Antibody Fv design against the BAZ1A bromodomain

The starting design is an antibody Fv modelled against the bromodomain of BAZ1A (UniProt Q9NRL2). Every structure here, and every gain, loss or unchanged outcome, is computed rather than measured.

Target: GGVHELSAFEQLVVELVRHDDSWPFLKLVSKIQVPDYYDIIKKPIALNIIREKVNKCEYKLASEFIDDIELMFSNCFEYNPRNTSEAKAGTRLQAFFHIQAQKL

Starting design: VH: QVQLVESGGGVVQPGRSLRLSCAASGFTFSSYAMHWVRQAPGKGLEWVAVISSSGSDKYSVDSVKGRFTISRDNSKNTLFLQMNSLRAEDTAVYYCARKPSSSGATYFDPWGQGTTVTVSS VL: QSVLTQPPSVSAAPGQKVTISCSGSSSNIGNESVSWYQQLPGTAPKLLIYENNKRPSGIPDRFSGSKSGTSTTLGITGLQTGDEADYYCATSDDSLDAYVFGGGTKLTVL

A model of the two together, with the target as the first chain:
């Protein structure tokens, strides 16, 4: 239900934030610093926002939480070419996430 | 190779206008946001303005808002800075700089060699 | 007014090591990747370090960068007279919604 594994969601988000490859995902991309970003990415999301949604109990199902995390990675791969540091970090962090998400 | 060349600097009186140009070559200009950064004599670097790759989004430091306008002509691979109501404090070398297009990039590479603007009476 | 604080100057002898510090806050260095620029006398800035600790092609490995909390450090080993330059740290600042540069550090090789 709505409370299903909320502590597990929080623990997973903390692990993602602590991971060395989290740096592209900690906060929303700045419109002034990357003015082209929001022309391309229409559903922006970041770890700080996901963590806030966990804290506010906004996820009713584990699938909703997983969907936001996967959206975060999908945005990275859509915006950033494969050879960028951001895309490489996203690939590694996503692999880490998949391992940790088996426990949900 | 990848090159940025500024022009249009000069000596002008306060209250006058100048238009700077930056000619780009060696890369797909229309794929990159572009910036102006300035450096007053004997001082450090100050970011001035950014324009998105399409030219649709523009931002600038507060001290130049309402006076400076960044623009680009992607068909001519050229970046511009229109500087109106110039003040003595605007005296600087003005550099154009490219920001890599990735979402986490906070750095500039390459820089032009700069063009000098002197505002004095 | 610089939101990133650097010492105004540092010096060391040829062959020695020097570090240049850059202190910021959670709204900039604490939350964003950092870059460093070398500006040789009379020239434009050149990218030296990006993404905290990476070197672009052509920058020798005696230049290094690190970041901890709200501070970043440029390290230069094996100092050469050609390293005399101004060095700037830079990043973006969430509060100002802008790019910010340190005040610069003049390196003298004595």
């Amino acid at each position: 239900g709505g409370v299903h594994e909320l502590s597990a969601f929080e623990q997973l988000v903390v692990e993602l934030v602590r991971h060395d490859d989290s740096w592209p995902f900690l906060k929303l991309v700045s419109k002034i610093q990357v003015p082209d970003y929001y022309d391309i990415i229409k559903k922006p999301i970041a770890l700080n926002i996901i963590r806030e949604k966990v804290n506010k109990c906004e996820y009713k199902l584990a699938s909703e939480f997983i969907d936001d995390i996967e959206l975060m990675f999908s945005n990275c791969f859509e915006y950033n070419p494969r050879n960028t540091s951001e895309a490489k970090a996203g690939t590694r962090l996503q692999a880490f996430f998949h391992i940790q998400a088996q426990k949900l | 190779q990848v090159q940025l060349v500024e022009s249009g600097g000069g000596v002008v009186q306060p209250g006058r206008s100048l238009r700077l140009s930056c000619a780009a070559s060696g890369f797909t200009f229309s794929s990159y946001a572009m910036h102006w950064v300035r450096q007053a004599p004997g001082k450090g670097l100050e970011w001035v303005a950014v324009i998105s790759s399409s030219g649709s989004d523009k931002y600038s430091v507060d001290s130049v808002k309402g006076r400076f306008t960044i623009s680009r002509d992607n068909s001519k691979n050229t970046l511009f800075l229109q500087m109106n109501s110039l003040r003595a404090e605007d005296t600087a070398v003005y550099y154009c700089a490219r920001k890599p297009s990735s979402s986490g990039a906070t750095y500039f590479d390459p820089w032009g060699q700069g063009t000098t603007v002197t505002v004095s009476s | 007014q610089s939101v990133l604080t650097q010492p105004p100057s540092v010096s060391a002898a040829p062959g020695q090591k020097v570090t240049i510090s850059c202190s910021g806050s959670s709204s900039n260095i604490g939350n964003e990747s950092v870059s460093w620029y070398q500006q040789l006398p009379g020239t434009a800035p050149k990218l030296l370090i990006y993404e905290n600790n990476k070197r672009p092609s052509g920058i020798p490995d005696r230049f290094s960068g690190s970041k901890s909390g709200t501070s970043t450090t440029l390290g230069i080993t094996g100092l050469q007279t050609g390293d005399e330059a101004d060095y700037y740290c830079a990043t973006s600042d969430d509060s100002l919604d802008a790019y910010v540069f340190g005040g610069g550090t003049k390196l003298t090789v004595l």

H: and L: mark the binder's heavy and light chains, and unprefixed residues belong to the target. Numbering is sequential along each chain.

CDR-H2 and CDR-L3 cover the target loop from Lys31 to Asp36. CDR-H3 reaches Tyr37, Tyr79, Asn80 and Glu86, while CDR-L2 hydrogen-bonds to Ser85. L:Glu32 and L:Asp94 form salt bridges with Lys27.

Trial 1. H:G104S changes a CDR-H3 glycine whose backbone hydrogen-bonds to Glu86. The mutation is predicted to impair binding. Serine keeps that bond and contacts Trp23, but neighbouring H:Ala105 loses its bond to Glu86 and L:Glu51 its bond to Ser85. The small side chain may add too little to repay the disturbance.

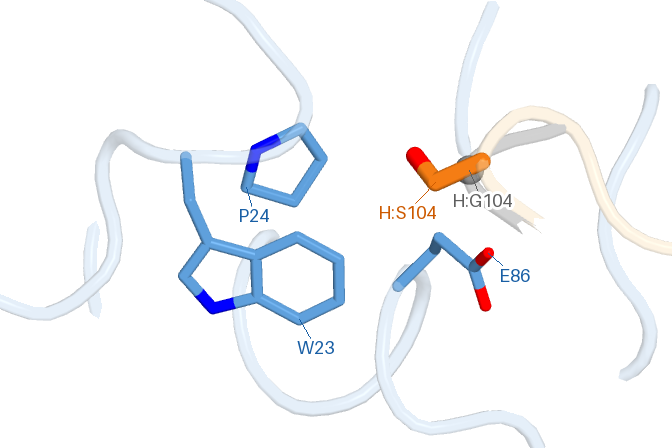
H:G104S near Trp23, Pro24 and Glu86, with the old residue gray, the new one orange and target residues blue. Only one of the repeated predictions is pictured each time, with dashes for its possible hydrogen bonds; some don't hold up in repeat predictions, and the text doesn't count them.

Trial 2. H:S52H replaces a CDR-H2 serine resting on Pro35, and L:E51N replaces a CDR-L2 glutamate that bonds to Ser85 near the like-charged Glu86. The pair comes out far behind in the prediction. The binder cannot be placed reliably, so contacts offer no explanation and neither mutation can be singled out.

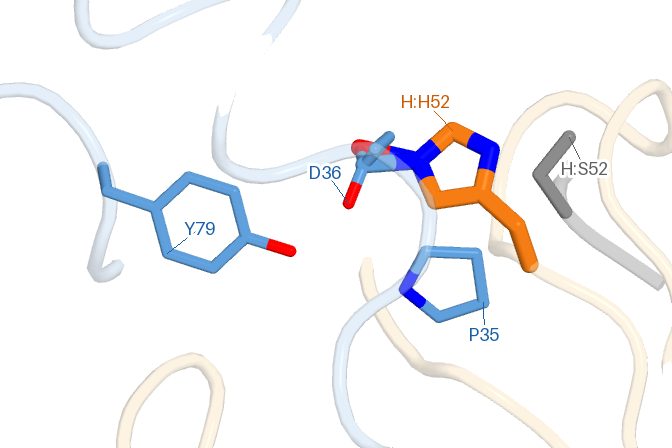
H:S52H with Pro35, Asp36 and Tyr79.

Trial 3. L:S33F alters a CDR-L1 serine with no consistent target contact. Predicted binding is essentially unchanged, and the starting design remains the incumbent. The ring lies against Trp23 while L:Asn31 leaves Lys27, so gains and losses may cancel.

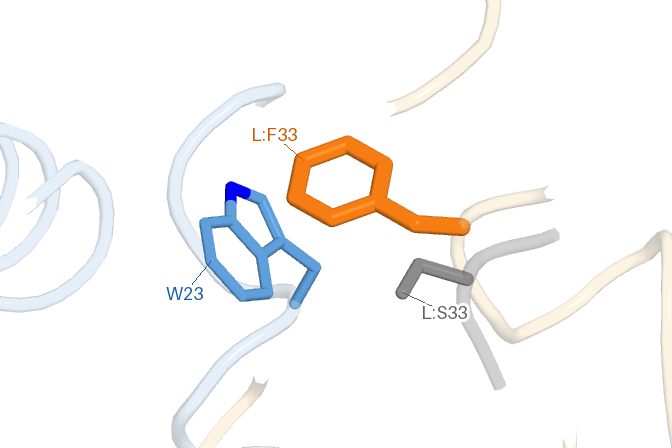
L:S33F beside Trp23.

Trial 4. H:G104R replaces the glycine bonded to Glu86, together with L:S33F at the unengaged serine. The combination is predicted to improve binding and becomes the incumbent. Arginine retains the Glu86 bond, contacts Gln33 and hydrogen-bonds to the Trp23 backbone, while phenylalanine again meets Trp23. Since L:S33F alone is neutral, arginine's reach probably makes the difference, despite the nearby positive charge of Lys27.

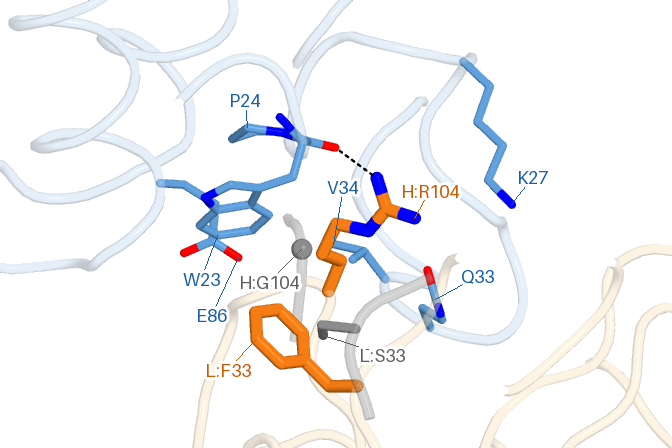
H:G104R and L:S33F among Trp23, Lys27, Gln33 and Glu86.

Trial 5. H:S53Y and H:S56K replace CDR-H2 serines that respectively graze Asp36 and bond to Asp39, while H:R104S replaces the arginine spanning Trp23, Gln33 and Glu86. The set is expected to hurt. Tyrosine bonds to Asp36 and lysine forms a salt bridge with Asp39, but H:Ser104 offers only backbone bonds to Gln33 and Glu86. Losing arginine's reach is a plausible cause, though it is not isolated.

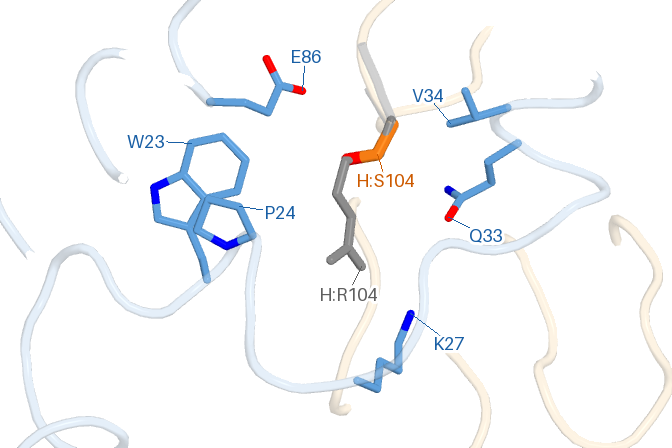
H:R104S with Trp23, Gln33 and Glu86.

Trial 6. H:S102Y enlarges a CDR-H3 serine in faint contact with Val34, Tyr79 and Pro81. It is predicted to destabilize the complex. Tyrosine lies against Thr84 and Glu86, but H:Arg104 slips off Gln33, L:Ser92 loses its Gln33 hydrogen bond and L:Glu32 its Lys27 salt bridge. Accommodating the ring may loosen the hold on that loop.

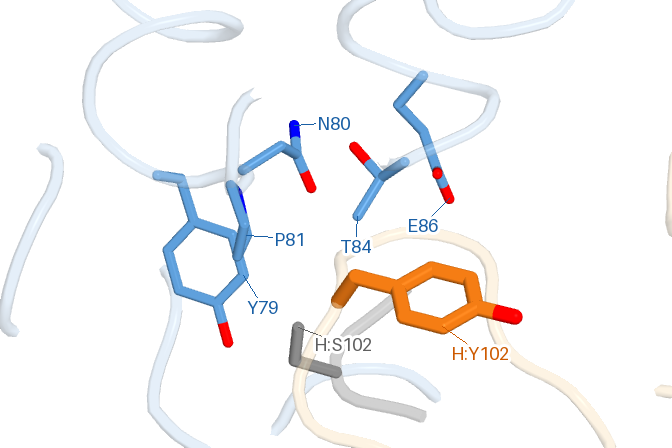
H:S102Y near Pro81, Thr84 and Glu86.

Trial 7. H:S102Y, at the same lightly engaged serine, joins L:S92W, at a CDR-L3 serine that touches and hydrogen-bonds to Gln33. This pair comes out ahead in the prediction, and both mutations are carried forward. Tryptophan spreads across Ser30, Ile32 and Gln33, and tyrosine settles on Pro81 and Thr84. Comparison with trial 6 credits tryptophan in this background, probably because its broad ring covers more of the loop.

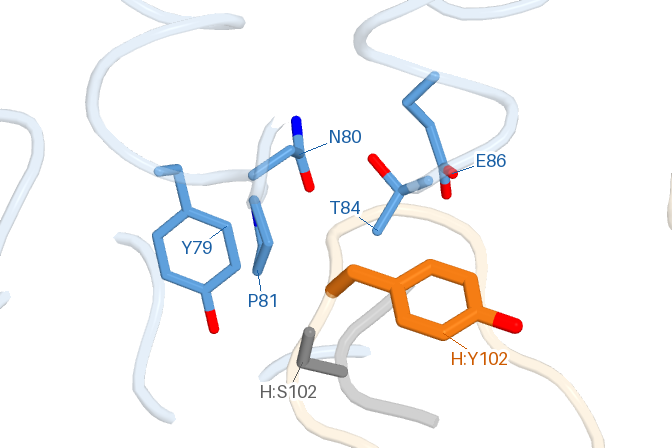
H:S102Y with Tyr79, Pro81 and Thr84.

Trial 8. H:S53Y changes a serine now bonded to Asp36 through both backbone and side chain, and H:Y107H changes a CDR-H3 tyrosine without lasting target contact. The prediction is about level, so the incumbent stays. H:Tyr53 keeps the backbone bond and exchanges the other for packing, while H:His107 remains unengaged. The trades appear to balance.

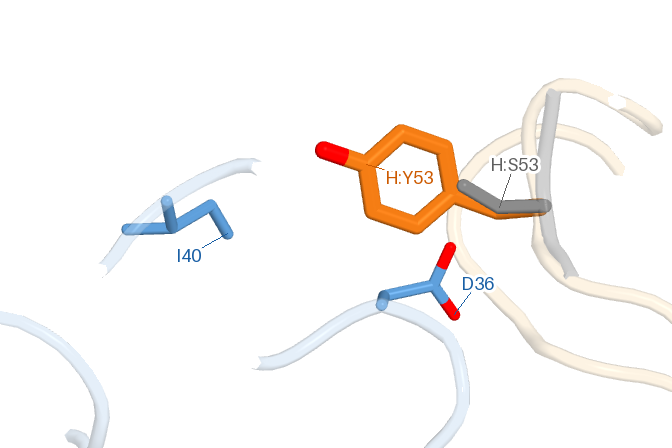
H:S53Y beside Asp36 and Ile40.

Trial 9. H:S53Y again replaces the serine bonded to Asp36, and L:E32H replaces the CDR-L1 glutamate paired with Lys27. Together they are expected to make little difference, and neither is kept. Tyrosine rests on Asp36 and Ile40 without the hydrogen bonds, and histidine only brushes Gln33. Added packing may offset the lost polar contacts.

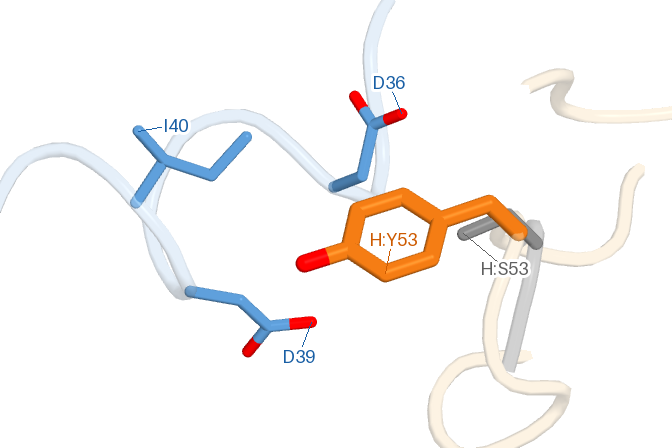
H:S53Y with Asp36, Asp39 and Ile40.

Trial 10. H:S53Y alone replaces the serine bonded to Asp36. It probably comes out behind in the prediction. The backbone bond survives and the ring leans on Asp36 without engaging Ile40, which may be poor compensation for serine's side-chain bond.

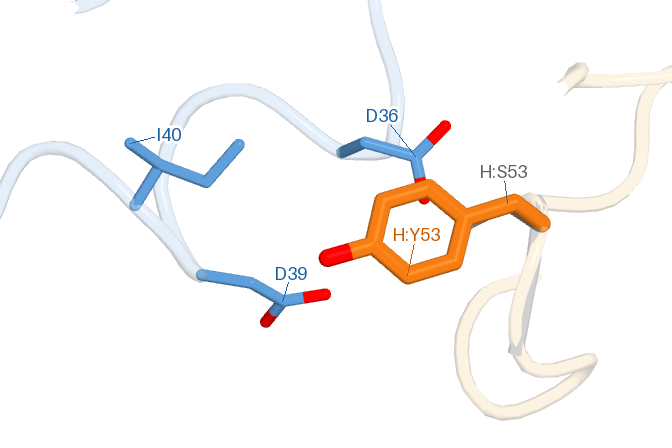
H:S53Y near Asp36, Asp39 and Ile40.

Trial 11. H:A33F enlarges a CDR-H1 alanine on Pro35, H:S53N replaces the serine bonded to Asp36, and L:W92F shrinks the ring over Ser30, Ile32 and Gln33. The set is expected to hurt, though with some doubt. H:Phe33 spans Val34 to Asp36 and L:Phe92 retains tryptophan's partners, but asparagine hardly meets Asp36. The lost hydrogen bonds could be responsible, although the mutations are not separated.

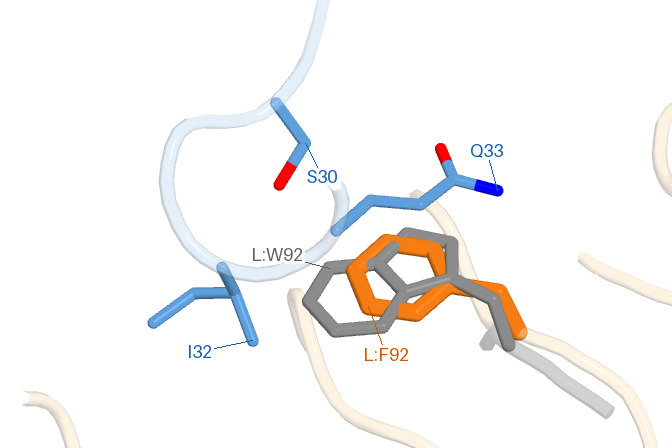
L:W92F with Ser30, Ile32 and Gln33.

Trial 12. H:S53Y and L:E32H replace the partners of Asp36 and Lys27, while L:S35A changes a CDR-L1 serine with no persistent target contact. The trio is predicted to stabilize the complex and becomes the incumbent. Tyrosine now both keeps the Asp36 backbone bond and packs against Asp36 and Ile40, while histidine merely skims Gln33. Only L:S35A distinguishes this from trial 9. The alanine does not engage the target either, so its effect is presumably indirect, perhaps through loop positioning.

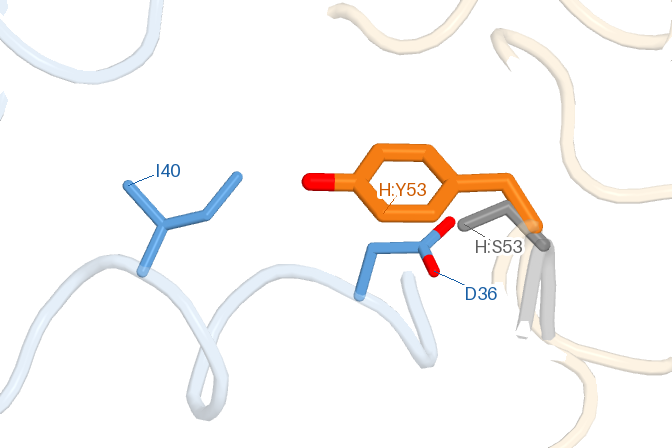
H:S53Y alongside Asp36 and Ile40.

Trial 13. H:S101L changes a CDR-H3 serine whose backbone bonds to Tyr79, and L:Y99H changes a CDR-L3 tyrosine that lies on Gln33 and bonds to its backbone. The mutations are predicted to impair binding. Leucine only grazes Tyr79 and Pro81, and histidine scarcely reaches Gln33. Either lost anchor could account for the result.

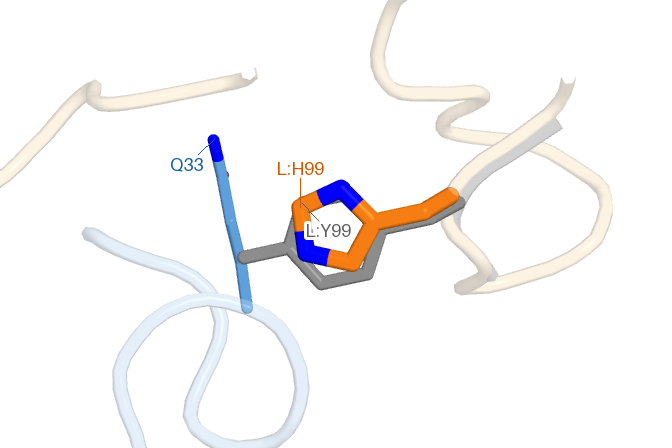
L:Y99H beside Gln33.

Trial 14. H:S56K replaces the serine bonded to Asp39, and H:Y107W replaces the unengaged CDR-H3 tyrosine. Predicted binding stays about the same, leaving the incumbent in place. Lysine makes only glancing contact with Asp39 and tryptophan finds no steady partner, so neither seems to add useful interface.

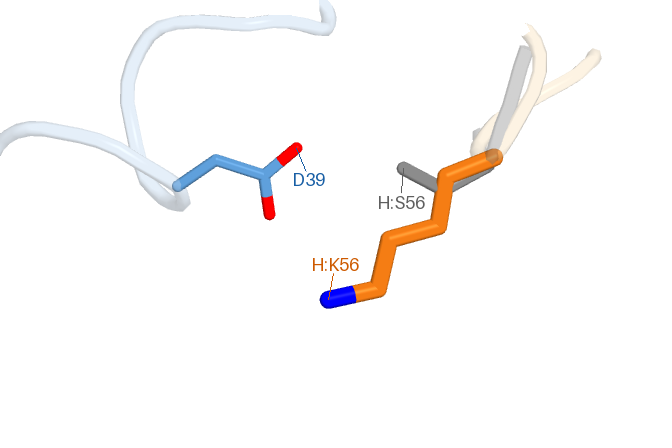
H:S56K beside Asp39.

The best design is that of trial 12, which comes out far ahead of the start in the prediction and has a confidently modelled interface. It carries H:S53Y, H:S102Y, H:G104R, L:E32H, L:S33F, L:S35A and L:S92W.

Final design: VH: QVQLVESGGGVVQPGRSLRLSCAASGFTFSSYAMHWVRQAPGKGLEWVAVISYSGSDKYSVDSVKGRFTISRDNSKNTLFLQMNSLRAEDTAVYYCARKPSYSRATYFDPWGQGTTVTVSS VL: QSVLTQPPSVSAAPGQKVTISCSGSSSNIGNHFVAWYQQLPGTAPKLLIYENNKRPSGIPDRFSGSKSGTSTTLGITGLQTGDEADYYCATWDDSLDAYVFGGGTKLTVL

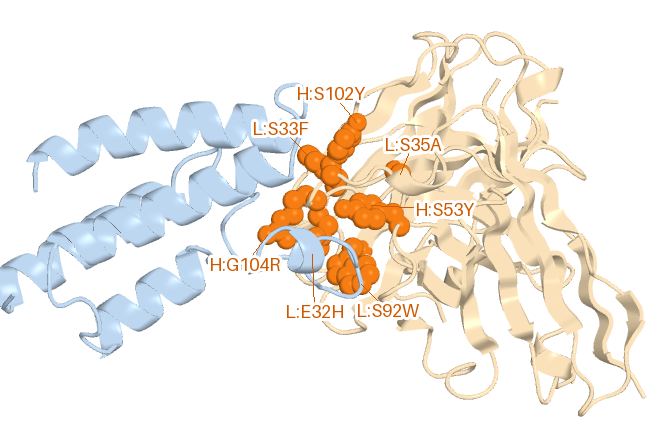
The whole final complex, with the target pale blue, the binder pale orange and side chains that differ from the start as orange spheres.

The predictions favor a long hydrogen-bond donor at H:104, where arginine finally packs against Trp23, Pro24, Val29 and Glu86 and bonds to the backbones of Pro24 and Lys27. They also favor a broad aromatic at L:92, covering Ser30, Ile32 and Gln33. Tyrosines at H:53 and H:102 are favored only in company, the former with L:His32 and L:Ala35, the latter with L:Trp92.

Around these, the favored design keeps small residues at H:33 and H:52 against Pro35, H:Ser101 and H:Ser103 at Tyr79 and Asn80, L:Tyr99 on Gln33, L:Glu51 on Ser85 and L:Asp94 paired with Lys27. The predictions discourage serine at H:104, H:S102Y alone and probably H:S53Y alone, as well as H:S101L with L:Y99H and, most strongly, H:S52H with L:E51N.